The target is a CENP-V/GFA domain-containing protein from Sordariomycetes.

Target sequence: MDARCQCGQIAFKTPLPKPLALYICHCSSCRRQASSAFGTSAIFPRFRLPNMDLLSVYARPTASGHTLYCYFCRNCGTRLIHATPSKDVVSVKGGCIEGLDWSKAVHIWTKSAMVPIPEGSETHSEDNTSSSFRSASTSTSSSAGSPEAHYRETQEMLDQPNDEPAPSSEADRAGGPVVGACELSG

Starting nanobody (VHH), numbered sequentially along the chain: EVKLVESGGGLVQPGGSLRLSCAASGGTSSEDAMGWYRQTPGKQRDLVADIDFIGSTYYGDSVKGRFTISRDNTKNTVYLQMNSLKPEDTAVYYCARSLGVLAPTSASDWPYWGQGTQVTVSS

The two are predicted to dock like this:
């Protein structure tokens, strides 16, 4: 699929003809990131990035305790790709991709939705539950993280990206890999 | 102040082997992609190999099957095992590190470089 920024200086093909998953995230962090009523995320396998010299990176902590690398066009500011070392997938921002089938989008964090959600859509009040796709690291166990920090991250998901300076890593809570969809989105 | 220190270069006969190492220090994360490039005088740097934090590799066509990139995340070190060396492999070999988990596809896109180590394949 073809993707590009608003100014057109960044253009690339996605590594697959269809995304592995398509999300519309209604959390407040995604709304701020997109300056919109919701964020959009098309999930693809990790791929090598062309034109990286035309990109800037915003790096932030995630609820899982990993760093989210948010790539955006240095010229026009368009957010294009989110990636984290804990995942073998990346989020390509759905508004940048031509030809997505939005009727198949999964709506997450619908408890924070600012707009009506189409009838018949798959919805989740918070992050997507269990295992739509695998974490890149199956042993994201908290070998060093604080236990309290871990529990915090799972629930802070992402409508609170500005949790205080000691955000938690929660990827290895008993719940499993659920946090990944919105974490990559936003 | 990311620092990259290459070692293991030298002189070797055709058909021989060398192992290059690149130790990385500094920066905010050990999760960045890393790579090896090589340069001959008057030419641009050419991709040899890159590897991301989860072990995904990519090789230049001229070295595929002869060279192996690997990394030890606990030592923040990347290695290049070079087998079946040819005179055409003679170059300065540079280690590179990205800012983020995704590898760039072009040499000009890597923000951090080592000083280089000379590899000479000659009889």
């Amino acid at each position: 699929m073809d993707a590009r920024c608003q100014c057109g200086q960044i253009a690339f093909k996605t590594p697959l003809p269809k995304p592995l998953a398509l999300y519309i995230c209604h959390c407040s962090s995604c709304r701020r990131q997109a300056s919109s009523a919701f964020g959009t995320s098309a999930i693809f396998p990790r791929f090598r990035l062309p034109n990286m010299d035309l990109l800037s990176v915003y790096a932030r902590p995630t609820a899982s305790g990993h760093t989210l690398y948010c790539y955006f066009c240095r010229n026009c500011g368009t957010r294009l790709i989110h990636a984290t070392p804990s995942k073998d997938v990346v989020s390509v921002k759905g508004g940048c991709i031509e030809g997505l089938d939005w009727s198949k989008a999964v709506h997450i964090w619908t408890k924070s939705a600012m707009v009506p959600i189409p009838e018949g859509s798959e919805t989740h009040s918070e992050d997507n539950t269990s295992s739509s796709f695998r974490s890149a690291s199956t042993s994201t166990s908290s070998s060093a993280g604080s236990p309290e920090a871990h529990y915090r991250e799972t629930q802070e998901m992402l409508d609170q990206p500005n949790d205080e300076p000691a955000p938690s890593s929660e990827a290895d809570r008993a719940g499993g890999p659920v946090v990944g969809a919105c974490e990559l989105s936003g | 102040e990311v620092k990259l220190v290459e070692s293991g270069g030298g002189l070797v006969q055709p058909g021989g082997s060398l192992r290059l190492s690149c130790a990385a220090s500094g920066g905010t994360s050990s999760e960045d992609a890393m790579g090896w490039y090589r340069q001959t005088p008057g030419k641009q740097r050419d991709l040899v190999a890159d590897i991301d934090f989860i072990g995904s590799t990519y090789y230049g066509d001229s070295v595929k099957g002869r060279f192996t990139i690997s990394r030890d995340n606990t030592k923040n070190t990347v290695y290049l095992q070079m087998n079946s060396l040819k005179p055409e492999d003679t170059a300065v070999y540079y280690c590179a590190r990205s800012l983020g988990v995704l590898a760039p596809t072009s040499a000009s896109d890597w923000p951090y470089w080592g000083q280089g180590t000379q590899v000479t394949v000659s009889s």

All structures and outcomes here are computed, so each verdict reflects a prediction about the interface and not a measured affinity.

## Variant 1: D32V

The replacement D32V, in the binder's CDR1, underperforms in silico against the starting design, which is the first parent. D32 only grazes target Y69, yet with valine the binder can no longer be placed reliably on the target. So slight a contact does not explain the result. Aspartate stays.

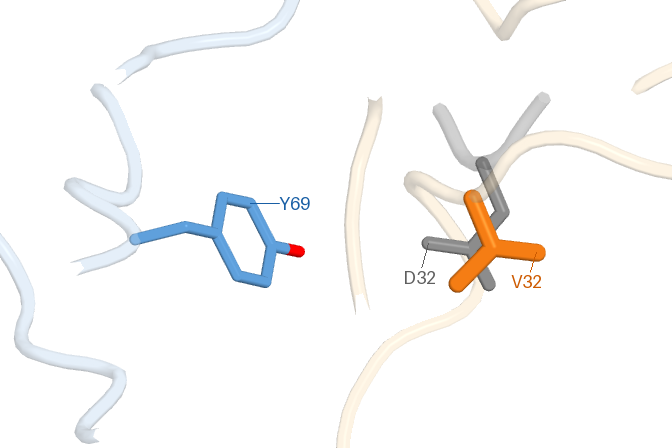
D32V beside target Y69, with the old side chain in gray, the new one in orange and the target in blue. Throughout, dashed lines are the polar contacts of just the one model drawn; the discussion ignores those that don't recur across predictions.

## Variant 2: D52N

In CDR2, D52N is far inferior by the score. The parent's D52 forms a salt bridge with R46 in a target loop, whereas the variant has no dependable binding pose. Asparagine keeps roughly the shape of aspartate but exchanges the carboxylate for a neutral amide. One replacement cannot tell us whether the missing charge or the new amide is responsible, and the parent is kept.

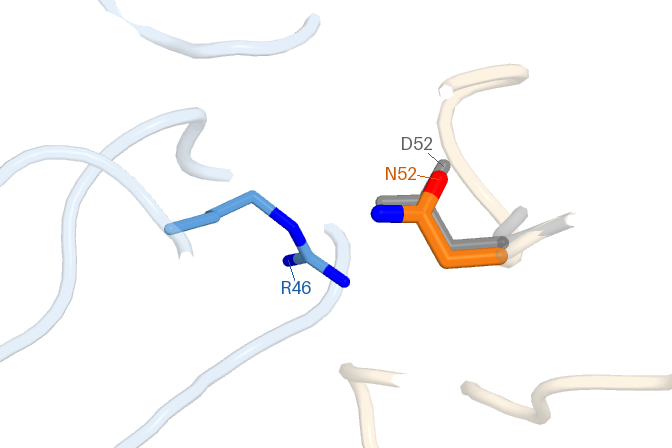
D52N and target R46, with the variant laid onto the parent's pose.

## Variant 3: D50K

Reversing a nearby CDR2 charge with D50K is predicted to be very harmful. Binder D50 makes a salt bridge with target R48, and with lysine no convincing complex emerges. A likely reason is that a longer, positive side chain now faces the arginine, turning attraction into repulsion. D50 is retained.

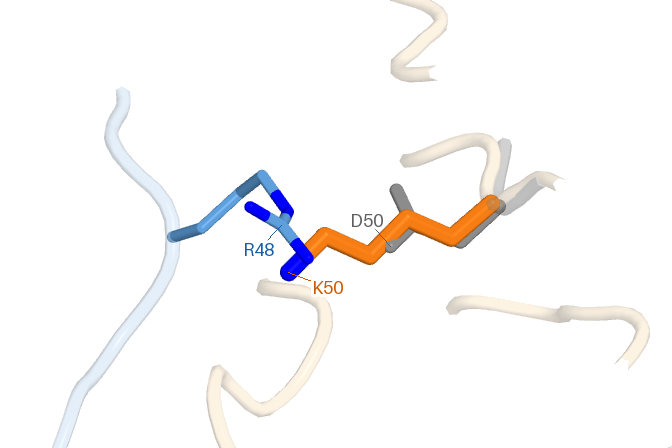
D50K and target R48, with the variant superimposed on the parent's pose.

## Variant 4: S106D

The CDR3 replacement S106D outperforms the parent in silico. Serine has no consistent partner on the target, while aspartate just reaches the target loop residue N51. Elsewhere, binder D109 loses its hydrogen bond to the backbone of target D53. A carboxylate could suit the polar groups around target N51, although this faint contact hardly accounts for the gain. The variant becomes the parent.

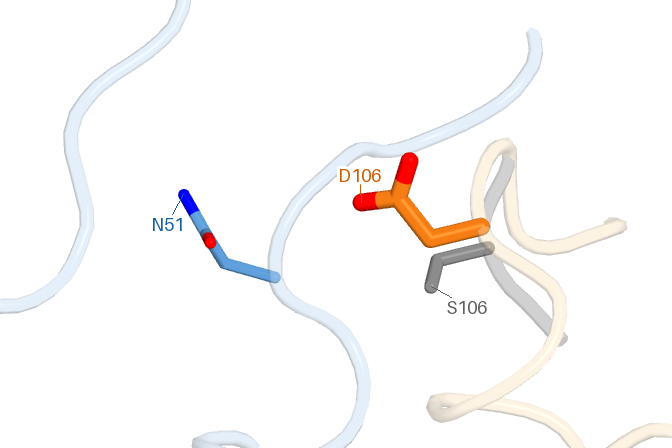
S106D shown with target N51.

## Variant 5: P104G

Predicted binding is about the same with P104G, also in CDR3. Proline rests against target M52 and uses its backbone to hydrogen-bond with target R48. Glycine keeps the bond and gives up the packing.

Binder L99 gains contact with target S56, binder T105 loses its packing against target L49, and binder D109 trades contacts with target N51 and D53 for P50. The proline ring appears dispensable, but with nothing gained the parent stands.

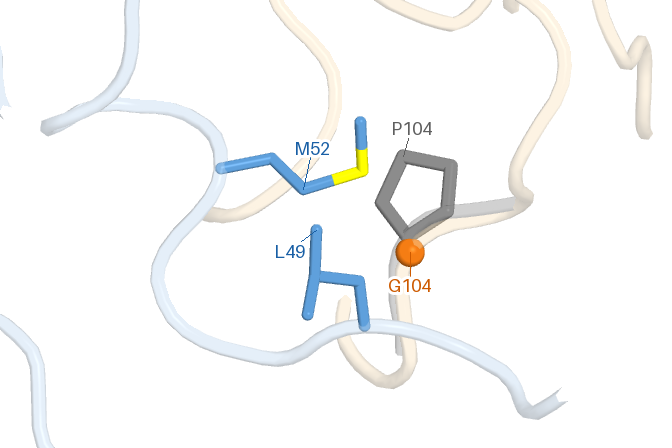
P104G shown with target L49 and M52.

## Variant 6: D109S

Further along CDR3, D109S is superior by the score. The aspartate hydrogen-bonds to the backbone of target N51 and M52, but its negative charge lies close to that of D53, in a target helix. Serine bonds to the backbone of target M52 and D53, still packs against both, and also hydrogen-bonds to the D53 side chain. The benefit plausibly comes from putting a hydrogen-bond donor where a repelling charge used to be.

Binder L102 also shifts its packing from target L49 to M52. Binder D106 gains a hydrogen bond to the backbone of target N51, although it now sits near the charge of target D53. D109S is carried forward, making the parent S106D+D109S.

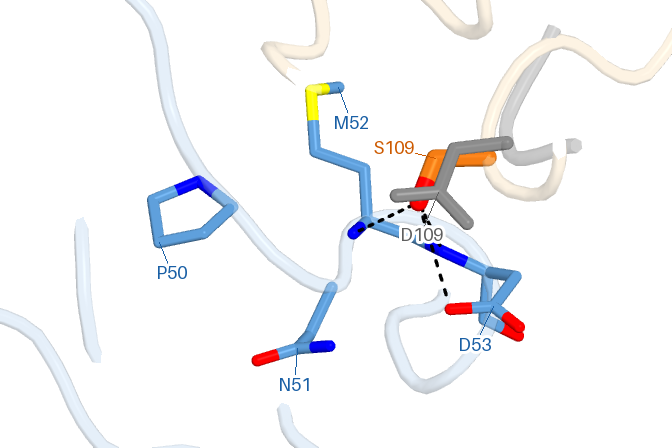
D109S among target P50, N51, M52 and D53.

## Variant 7: L102Y

With L102Y in CDR3, predicted binding is much weaker. Leucine nestles against target M52 and the strand residues Y71 and A83, and its backbone hydrogen-bonds to Y71. The tyrosine variant cannot be positioned with confidence. Its rigid ring and hydroxyl may be too much for this largely nonpolar site to hold, so leucine stays.

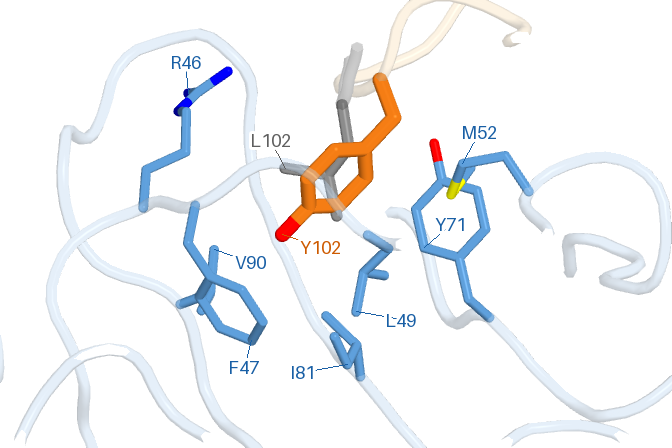
L102Y among target R46, F47, L49, M52, Y71, I81 and V90.

## Variant 8: V101L

Lengthening the neighboring side chain with V101L is predicted to be harmful. Valine lies against target R46, Y69, A83 and P85, and its backbone hydrogen-bonds to target R46 and Y71. Leucine preserves that packing and adds target T84, but loses the bond to R46.

Among other shifts, binder L99 loses its contact with target V57 and its backbone hydrogen bond to target Y71. The extra bulk may nudge CDR3 out of position, at a cost that added packing does not repay. The parent is unchanged.

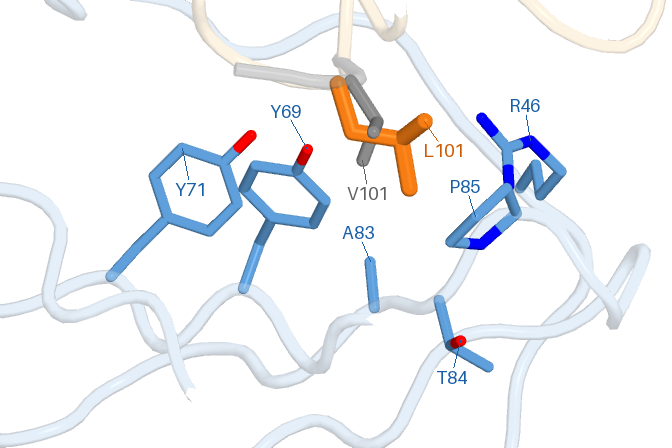
V101L among target R46, Y69, Y71, A83, T84 and P85.

## Variant 9: V101Q

A polar replacement at the same position, V101Q, underperforms by a wide margin in silico. Valine is well seated against target R46, Y69, A83 and P85, but glutamine yields no trustworthy pose. It probably combines the drawback of extra length with the cost of burying an amide against mostly nonpolar surfaces. The variant is set aside.

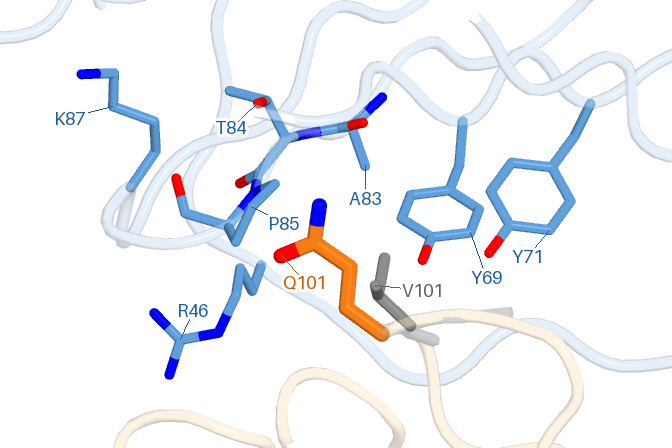
V101Q among target R46, Y69, Y71, A83, T84, P85 and K87.

## Variant 10: P104M

The CDR3 variant P104M is inferior by the score. Methionine touches target M52, as proline does, but binder L102 leaves M52 for target L49 and V90, and binder I54 loses contact with target S86. Binder D106 is no longer close to the like charge of target D53, which evidently does not compensate. A long side chain here may disturb how its neighbors settle. Proline is kept.

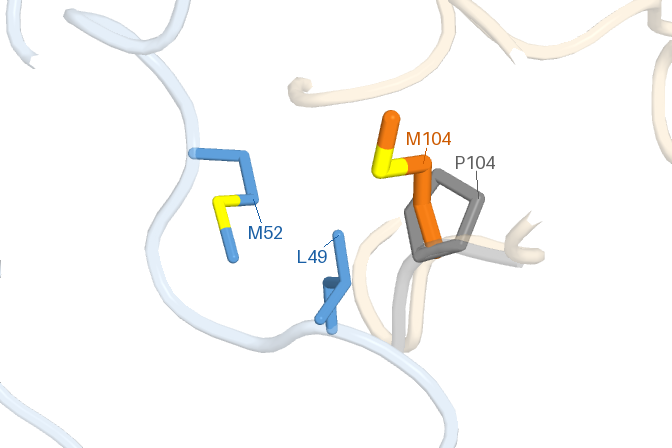
P104M shown with target L49 and M52.

## Variant 11: Y58N

In CDR2, Y58N is predicted to be harmless, though no better than the parent. Tyrosine lies against target R48, which the shorter asparagine only brushes. Binder D50 also loses its packing against that arginine, while binder L99 gains contacts with target M52 and L55. Either the ring contributes little or the rearrangements offset its loss. Y58 remains.

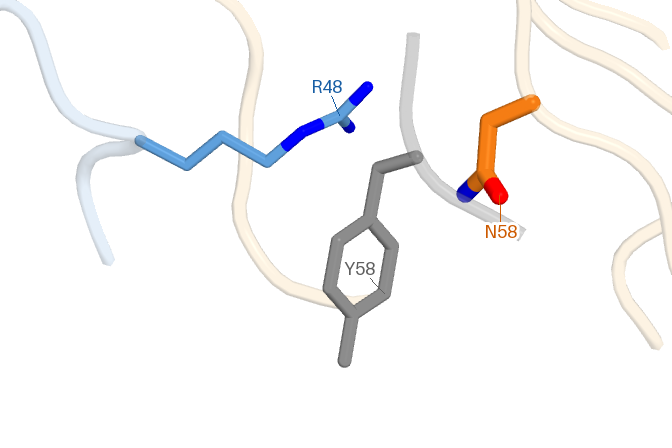
Y58N shown with target R48.

## Variant 12: L102F

The CDR3 replacement L102F is far inferior by the score. Leucine's fit against target M52, Y71 and A83 gives way to a complex with no reliable geometry. Phenylalanine lacks tyrosine's hydroxyl yet also fares badly, which suggests that the size or flat shape of the ring is the problem in both. The parent keeps leucine.

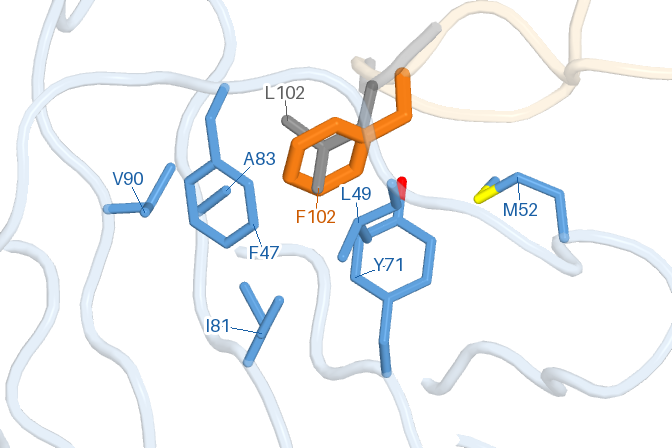
L102F among target F47, L49, M52, Y71, I81, A83 and V90.

## Variant 13: D106S

Restoring the original CDR3 serine with D106S makes predicted binding much weaker. In this parent, aspartate hydrogen-bonds to the backbone of target N51, while serine finds no lasting contact. That bond seems to outweigh any repulsion from target D53.

The loss is larger than the earlier gain from S106D, perhaps because the bond appears only once D109S is present. The value of a residue can thus depend on its neighbors. D106 stays.

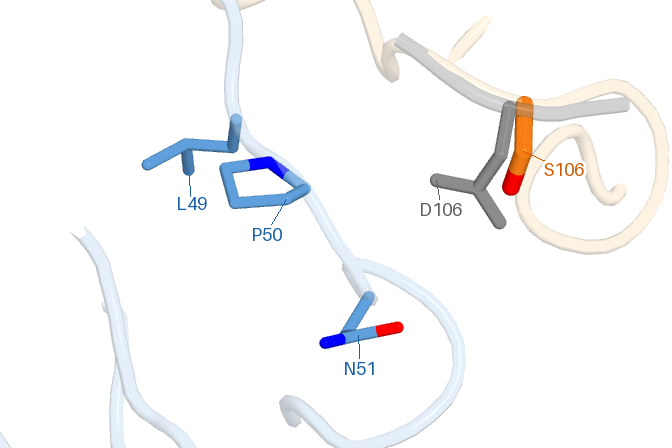
D106S shown with target L49, P50 and N51.

## Variant 14: V101P

Placing proline in CDR3 with V101P is predicted to be helpful. Proline retains the backbone hydrogen bond to target R46 and the packing against target Y69 and P85. It gives up valine's packing against target R46 and A83 and the bond to target Y71, since it has no backbone NH to donate. Binder D50 also loses packing against target R48.

The contacts therefore do not explain the gain. One possibility is that the compact ring fits where leucine and glutamine are too long, while holding the loop in a suitable shape. The parent becomes V101P+S106D+D109S.

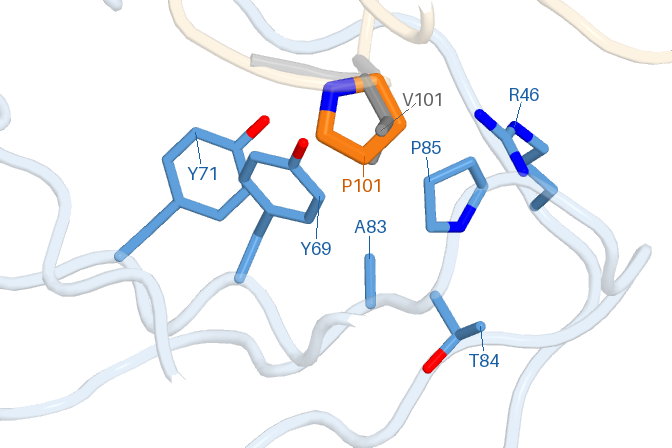
V101P among target R46, Y69, Y71, A83, T84 and P85.

## Variant 15: P104G

On the new parent, P104G is again about neutral by the score. Proline's packing against target M52 and backbone hydrogen bond to target R48 dwindle to glancing contacts with R48, L49 and M52. Binder I54 and L102 lose some packing, while binder S109 gains a hydrogen bond to the backbone of target N51. Glycine is thus tolerated in both backgrounds, but it is not adopted.

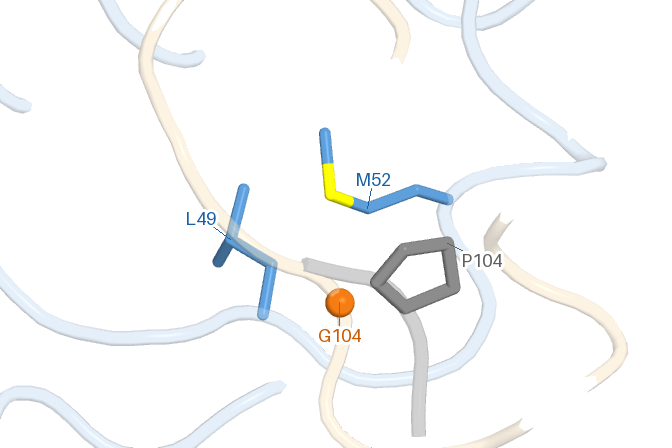
P104G beside target L49 and M52.

## Variant 16: P104L

A larger residue at the same position, P104L, underperforms in silico. Leucine leans on target L49 instead of M52, and the backbone hydrogen bond to target R48 disappears. Binder L102 also loses target M52, and binder L99 loses its bond to target Y71.

New hydrogen bonds from binder S108 and S109 to target D53 do not make up the difference. Together with the methionine and glycine results, this suggests that position 104 can shed bulk more easily than gain it. Proline remains.

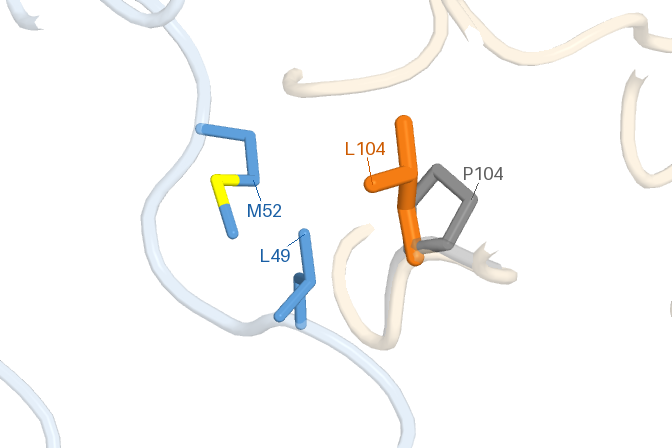
P104L shown with target L49 and M52.

## Variant 17: D52S

Predicted binding is stronger with D52S in CDR2. Aspartate both packs against target R46 and forms a salt bridge with it, whereas serine keeps only the packing. The salt bridge is therefore not required in this parent, although the contacts do not show why serine is preferred.

Lost charge alone now looks like a poor explanation for D52N. A small hydroxyl may fit where an amide does not, or the intervening CDR3 replacements may have altered what the position needs. D52S is carried forward.

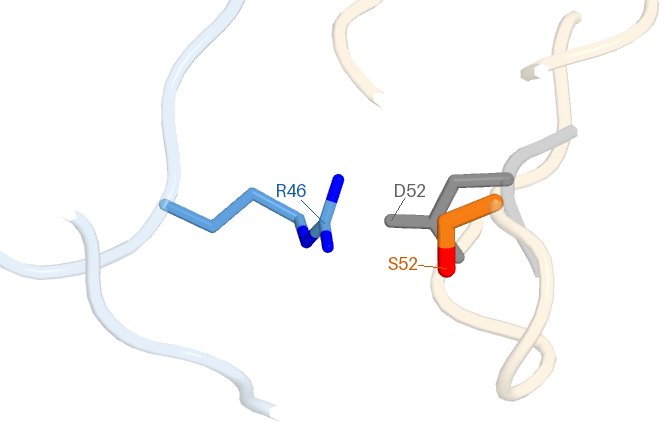
D52S shown with target R46.

## What the predictions favor

The best design overall is D52S+V101P+S106D+D109S. It is far superior to the start by the score, and its interface is modelled with confidence.

Final sequence: EVKLVESGGGLVQPGGSLRLSCAASGGTSSEDAMGWYRQTPGKQRDLVADISFIGSTYYGDSVKGRFTISRDNTKNTVYLQMNSLKPEDTAVYYCARSLGPLAPTDASSWPYWGQGTQVTVSS

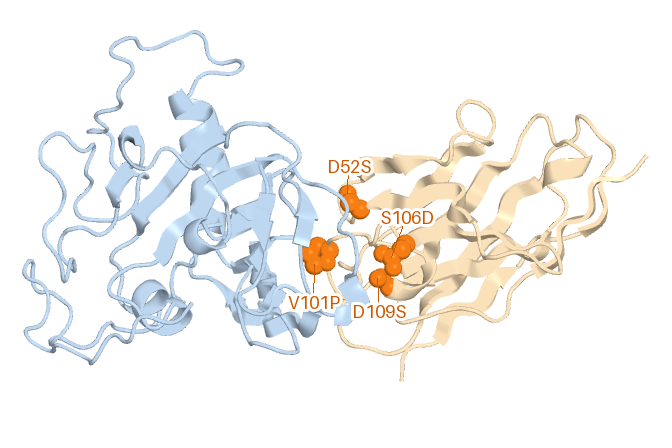
The whole final complex, with the target in pale blue, the binder in pale orange and the side chains that differ from the start as orange spheres.

The predictions favor an interface carried mainly by CDR3. The backbones of binder A103 and T105 pair with that of target L49, while those of binder L99 and L102 hydrogen-bond to target Y71. Beside these bonds, the target prefers nonpolar side chains of modest size: proline at binder position 101, against target Y69, Y71 and P85, and leucine at 102, against target R46, M52, Y71 and A83. Binder position 104 accepts proline or glycine.

Along target N51 to D53, the favored binder residues are aspartate at 106, to accept a backbone hydrogen bond, and neutral serine at 109, to bond with the target's acidic side chain. In CDR2, the predictions favor aspartate at 50 opposite target R48 and a small serine at 52 beside target R46, while position 58 takes tyrosine or asparagine. In CDR1, binder S29 and E31 hydrogen-bond to target Y69, though no variant tests them.

The binder residues that the predictions advise against are valine at 32, lysine at 50, asparagine at 52, longer side chains at 101 or 104, aromatic rings at 102, serine at 106 and a negative charge at 109.